A binder for this toxin faced a chemically mixed site: a largely helical surface, bordered by a short strand, where aromatic and aliphatic side chains lay among acidic ones. The problem was to cover the nonpolar groups without stranding charges away from water or a partner.

Target sequence, possibly one domain of the toxin: MANYKLTNKAVQDLTNIWDYTFDKWSEDQADKYYNLLLDTCRDIANNPKLGKNYEGVRPDLFGLKTNRHIVFYRKLDDSIVEITRILHDRMDLKNRISE

Starting nanobody sequence: QVQLQESGGGLVQAGGSLRLSCAASGRGSSLSVMGWYRQAPGKEREFVATITSDGSTYYADSVKGRFTISRDNAKNTVYLQMNSLKPEDTAVYYCAAARPFYGLSVELIRQLMQYWGQGTQVTVSS

The two are predicted to dock like this:
Amino acid sequence: MANYKLTNKAVQDLTNIWDYTFDKWSEDQADKYYNLLLDTCRDIANNPKLGKNYEGVRPDLFGLKTNRHIVFYRKLDDSIVEITRILHDRMDLKNRISE
Amino acid sequence: QVQLQESGGGLVQAGGSLRLSCAASGRGSSLSVMGWYRQAPGKEREFVATITSDGSTYYADSVKGRFTISRDNAKNTVYLQMNSLKPEDTAVYYCAAARPFYGLSVELIRQLMQYWGQGTQVTVSS
């Protein structure tokens, strides 16, 4: 079973995305999108090559786009990935990732 | 948004009992996972117990058989009945909650606790 970790900022990103989706659409849509993002995290853990390299933003950073968000991650030394941020694709990625 | 408020902490003698309550309020406060964590002075926060909206429970080994977690979904409230208390149970107890999940492990669910209360002190005197 492939595992992944989330940073505290990544968990906060998920929470903010749920809150925004709930305000904009509905609880059902917020739940569905939240679980879609978690499915993306699981897919990354099962195959870390799925994401593209974001070396222009930060060395050793990878990202996989799902709908309007990018799930950012880095590969740890064993077979574990760390989900570092989950940011909207129109955000200032350099600024948000250096936070 | 979601706010968690603990109550029921206090001072109790070893062997005694306490019942903690935590109510969730605010927008989107019907949460699929609720639970309790604790932090003793100078130590890292540790898992105590979780309960899902379907009533499934999970406990740390150190509290199994002594603590019981339960929830009232209609009130968005989780309870921790703590029996046979020991001095090593002394800690600040934090309520925590997380959004709905699909097919996640217990370890990952614990990483996804998104909402936290301010904590309630439990002190067990010997």

Residues are numbered sequentially along each chain, not by an antibody scheme. All structures were predicted, and every binding outcome was computed from them rather than measured. Each candidate was compared with the template, the best design up to that point.

Initially, the binder's CDR3 loop supplied most contacts, while CDR1 reached target F22 and D23.

## Candidate 1: R27T and R99S

Following R27T and R99S, the binder was predicted to bind more weakly. In CDR1, R27 had lain against target F22 and paired with D23; in CDR3, R99 had met target W18 and Y34 and paired with D19. No reliable pose emerged. The short, neutral replacements presumably forfeited both salt bridges, but their effects could not be separated.

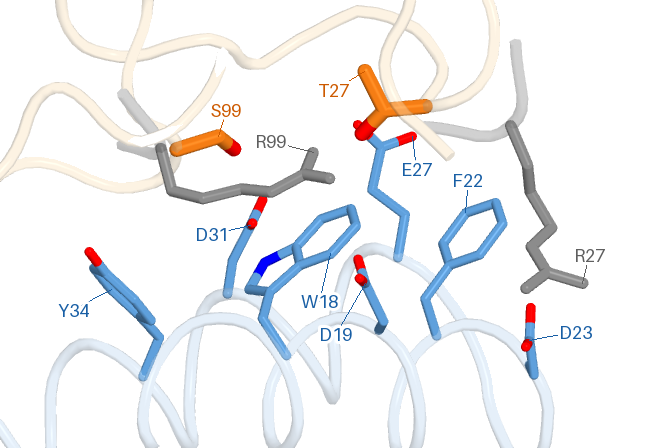
R99S and R27T near target W18, D19, F22, D23 and Y34, with old side chains gray, new ones orange and target residues blue. Throughout, dashed lines are the polar contacts of just the one model drawn; the discussion ignores those that don't recur across predictions.

## Candidate 2: R27H and Q111M

I'd call R27H with Q111M a loser for predicted binding. Histidine is shorter than arginine and mostly uncharged, so probably a poorer partner for target D23. In CDR3, Q111 had hydrogen-bonded to the backbone of target L6. Without a dependable pose, the cause remained open.

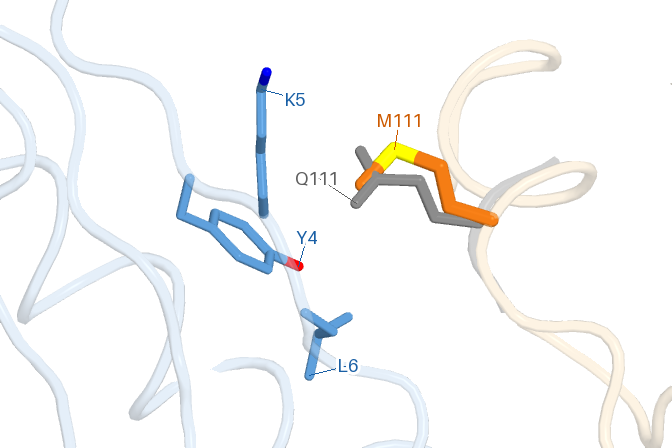
Q111M beside target Y4, K5 and L6.

## Candidate 3: R99K

Introduced into the template, R99K produced a loss in computed binding. The binder could not be placed with confidence, although lysine preserved the positive charge. Charge alone therefore seemed insufficient; arginine's flat guanidinium group may have better suited target W18 and Y34.

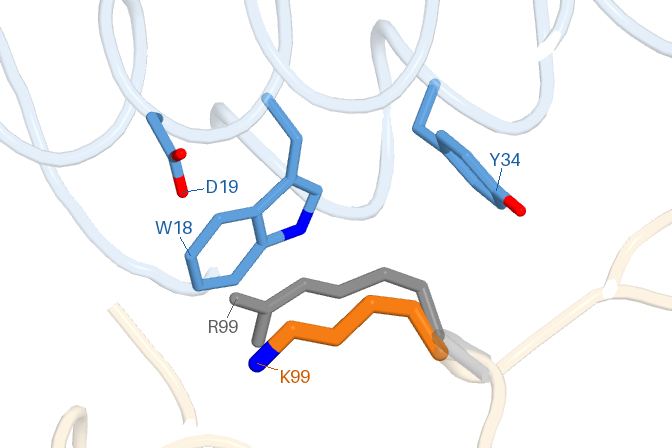
R99K beside target W18, D19 and Y34.

## Candidate 4: L108V and Q111G

Applied to CDR3, L108V and Q111G were predicted to be roughly neutral for binding. Contacts with target Y4 and the L6 backbone lapsed, while binder Y115 gained a hydrogen bond to target D19. Either those strand contacts mattered little or the new bond compensated. The starting design remained the template.

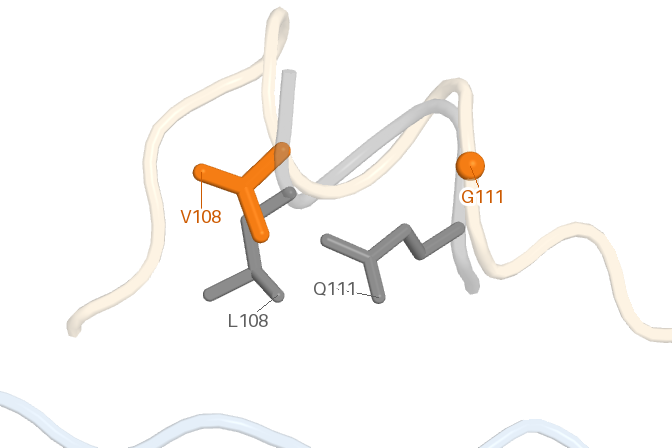
Q111G and L108V, with the old binder laid onto the new pose and no target residue close enough to draw.

## Candidate 5: Q114M

Modeling suggested that, upon Q114M, the binder gained affinity. This CDR3 glutamine had touched target V11 and hydrogen-bonded to T15 and Y34. Methionine gave up those bonds and nestled against target T15, W18 and Y34, suggesting that a flexible nonpolar chain suited the aromatic patch.

Binder R27 also gained contact with target W18 and a hydrogen bond to the D19 backbone, and the backbone of binder P100 bonded to target N35. The edit was carried forward.

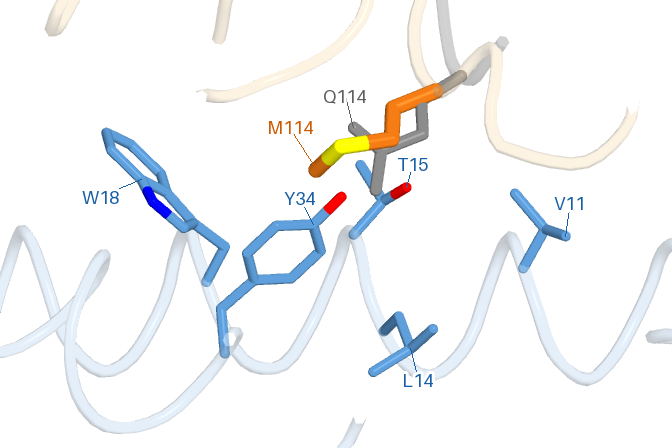
Q114M among target V11, L14, T15, W18 and Y34.

## Candidate 6: L31K and R99Y

The predicted binding verdict on L31K with R99Y was a large improvement. In CDR1, L31 had lacked a steady partner, whereas K31 formed a salt bridge with target D28. Y99 retained arginine's packing against target W18 and Y34, extended it to T15 and D19, and hydrogen-bonded to D19. Tyrosine's ring and hydroxyl plausibly matched this mixed surface, though neither edit could be credited alone.

Meanwhile, binder M114 exchanged target W18 and Y34 for Q12, and binder R27 lost its bond to the target backbone. Both edits entered the template.

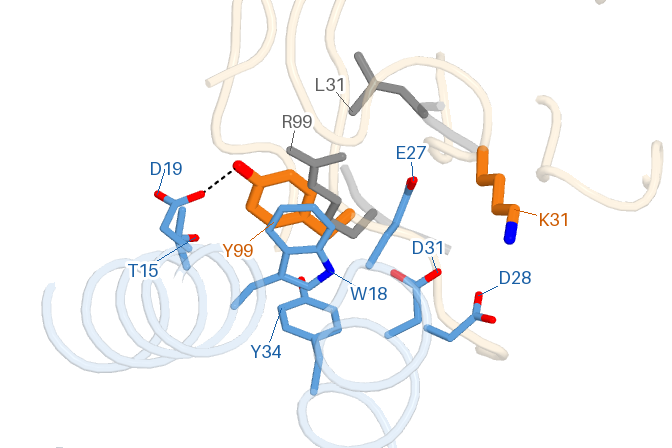
R99Y and L31K near target T15, W18, D19, D28 and Y34.

## Candidate 7: P100K and F101Y

Following P100K and F101Y in CDR3, the binder was expected to bind more strongly. Like proline, K100 rested against target D31 and made a backbone hydrogen bond to target N35. The ring at binder position 101 kept target L38 but left Y34, and binder Q111 lost touch with target K5. These contacts did not explain the gain, although lysine might have complemented the acidic surroundings. Both edits were kept.

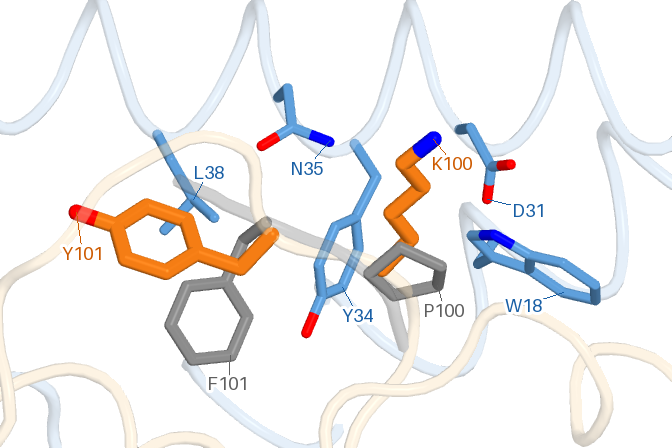
P100K and F101Y near target D31, Y34, N35 and L38.

## Candidate 8: S30D and Y99I

Introduced into the template, S30D and Y99I produced a large loss in predicted binding. No trustworthy pose resulted. In CDR1, S30 had grazed target E27, which might repel aspartate. Isoleucine lacked both the ring and the hydroxyl of binder Y99. Either edit could have been responsible.

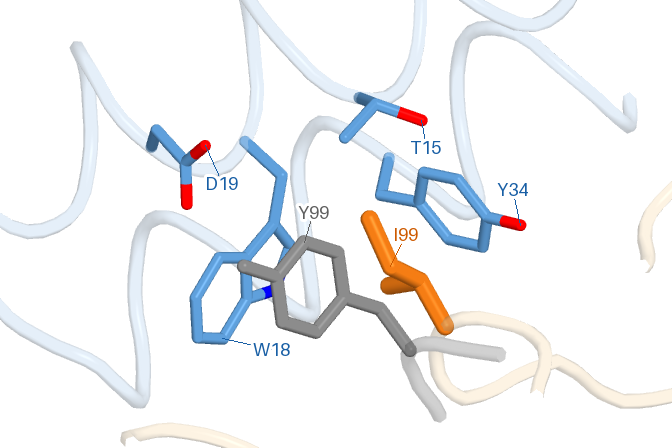
Y99I near target T15, W18, D19 and Y34.

## Candidate 9: Y99R and M114G

Applied together, Y99R and M114G were predicted to be highly detrimental to binding. Arginine met target W18 and Y34 and formed a salt bridge with D19, but no longer covered T15. Glycine only skimmed target V11, Q12 and T15. Binder K31 also switched from target D28 to E27, and binder K100 left target D31. Several new polar contacts apparently failed to repay the lost packing.

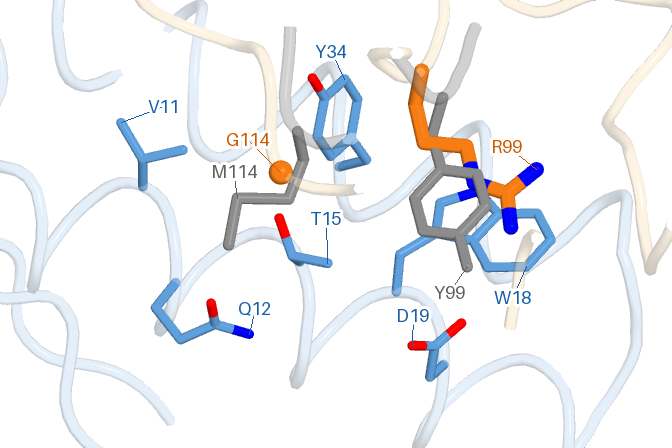
Y99R and M114G near target Q12, T15, W18, D19 and Y34.

## Candidate 10: T52L

Modeling suggested that, upon T52L, the binder retained about the same affinity. Neither side chain at this CDR2 position engaged the target steadily, which probably explained the indifference. The edit was not adopted.

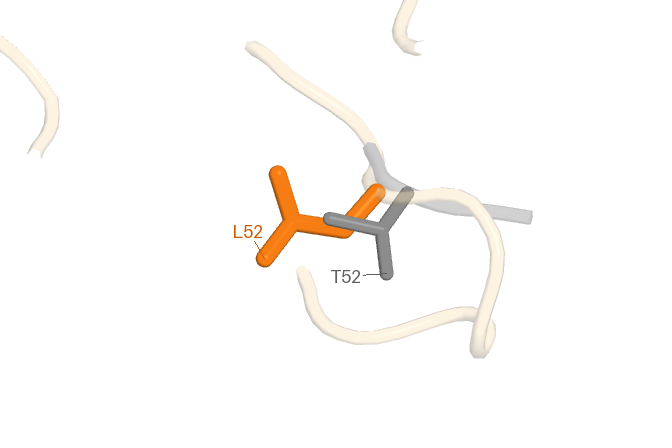
T52L, with no target residue near enough to draw.

## Candidate 11: S30T

The computed binding verdict on S30T was essentially steady. Serine and threonine, both small hydroxyl-bearing residues, merely brushed target E27, so the added methyl group seemed to contribute little. The template kept serine.

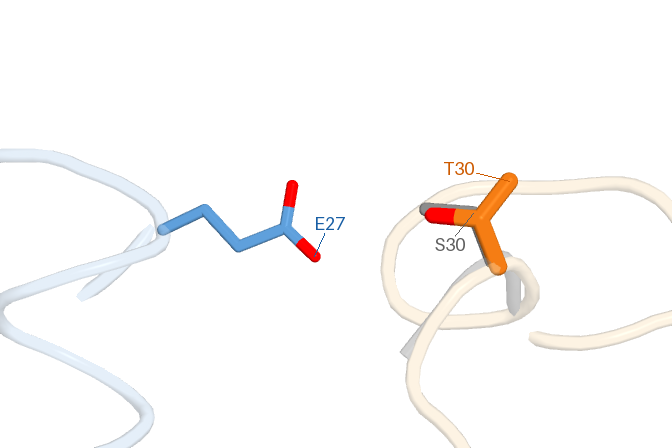
S30T beside target E27.

## Candidate 12: Y99P

Following Y99P, the binder was predicted to bind far more weakly. Proline still touched target W18 and Y34 but lost T15 and D19, hydrogen bond included. Binder K100 also left target D31. New contacts from the P99 backbone and binder M114 and Y115 did not compensate. This single edit pointed to the value of tyrosine's reach, although proline's backbone constraint may also have hurt.

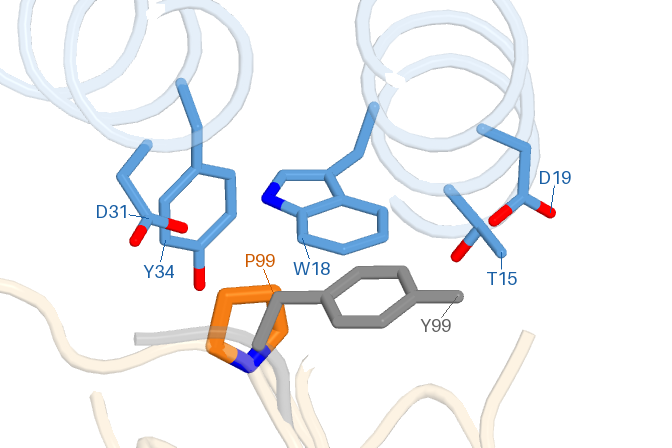
Y99P near target T15, W18, D19, D31 and Y34.

## Candidate 13: Y101F and L108E

I'd call Y101F with L108E a heavy loser for modeled binding. Yet F101 regained target Y34, and E108 hydrogen-bonded to target Y4 and formed a salt bridge with R42. Binder Y99 did lose its packing against target D19, but the contacts offered no clear explanation. Partly dehydrating a carboxylate may have cost more than its new bonds returned.

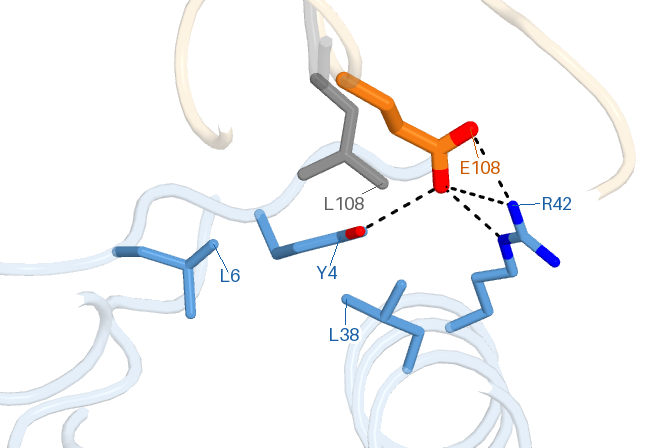
L108E near target Y4, L6, L38 and R42.

## Candidate 14: A98V

Introduced into the template, A98V produced a large loss in computed binding. This CDR3 alanine had made only glancing contact with target Y34, and valine yielded no reliable pose. Its branched side chain perhaps crowded the loop and displaced neighboring binder Y99.

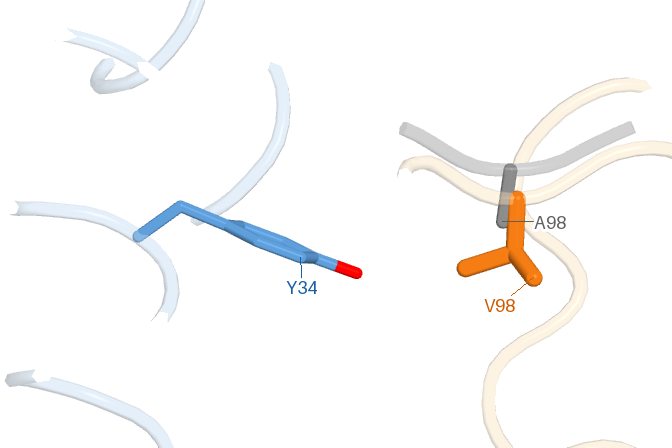
A98V beside target Y34.

## Candidate 15: L108F and L112E

Applied to CDR3, L108F and L112E were predicted to be severely detrimental to binding. L108 had lain against target Y4, and L112 against target L6 and L38. The new pose was uncertain. A charge facing two leucines was a plausible cause, although phenylalanine's bulk could not be excluded.

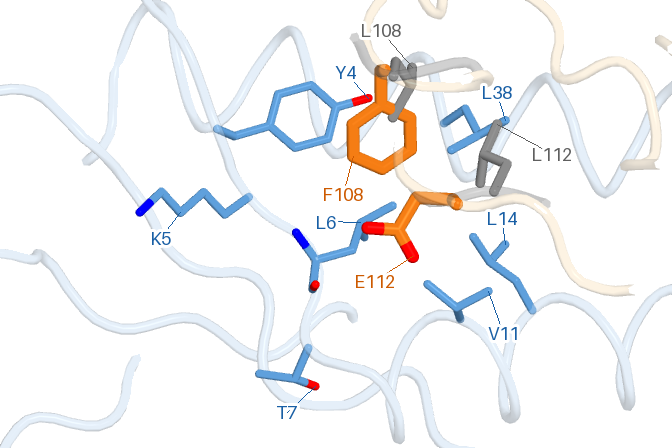
L112E and L108F, laid onto the earlier design's pose, near target Y4, L6 and L38.

## Candidate 16: S30R and Y99P

Modeling suggested that, upon S30R and Y99P, the binder lost much affinity. R30 found no lasting partner, not even target E27, and P99 again missed target T15 and D19. Since Y99P alone had caused a large predicted loss, it probably sufficed here.

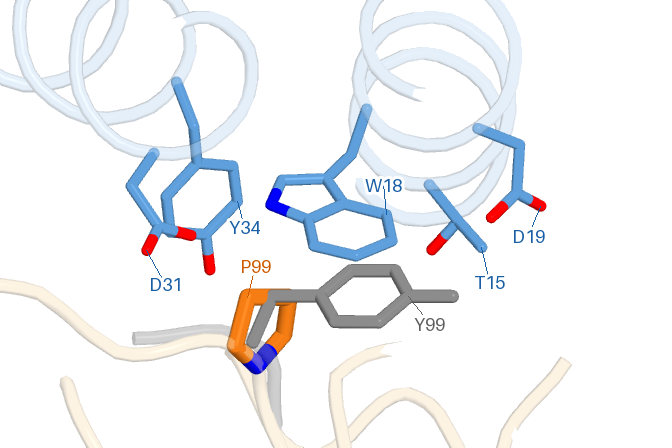
Y99P beside target T15, W18, D19, D31 and Y34.

## The final design

Candidate 7 was the best overall, with predicted binding far better than the start. It carried L31K, R99Y, P100K, F101Y and Q114M, and its interface was confidently modeled.

Final sequence: QVQLQESGGGLVQAGGSLRLSCAASGRGSSKSVMGWYRQAPGKEREFVATITSDGSTYYADSVKGRFTISRDNAKNTVYLQMNSLKPEDTAVYYCAAAYKYYGLSVELIRQLMMYWGQGTQVTVSS

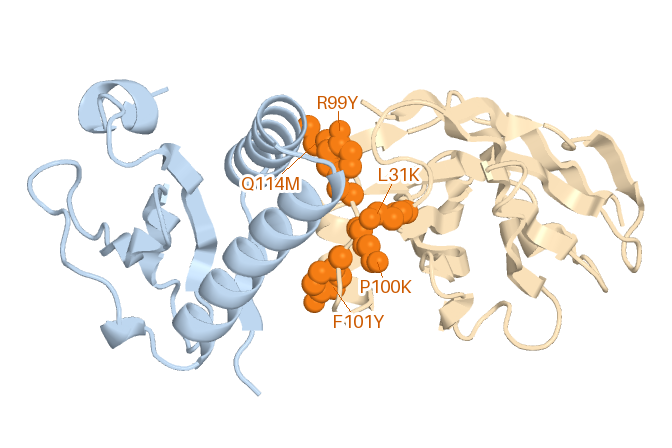
The final complex, with the target pale blue, the binder pale orange and side chains that differ from the start as orange spheres.

The predictions favored tyrosine at binder position 99, spanning target T15, W18 and Y34 and hydrogen-bonding to D19, with methionine at binder 114 against target Q12 and T15. Around this center, the favored design set basic side chains against acids: R27 at target D23, K31 at target D28 and K100 at target D31. Binder Y101 and L112 covered target L38, and the CDR3 backbone bonded to target N35. Support for these surrounding positions came only from contacts and paired edits.

The predictions tolerated the edits S30T, T52L and L108V with Q111G. They disfavored valine at binder 98 and proline or lysine at 99. Less certainly, because those edits came in pairs, they argued against replacing binder R27, trimming 114 to glycine, or placing acidic side chains at 30, 108 or 112.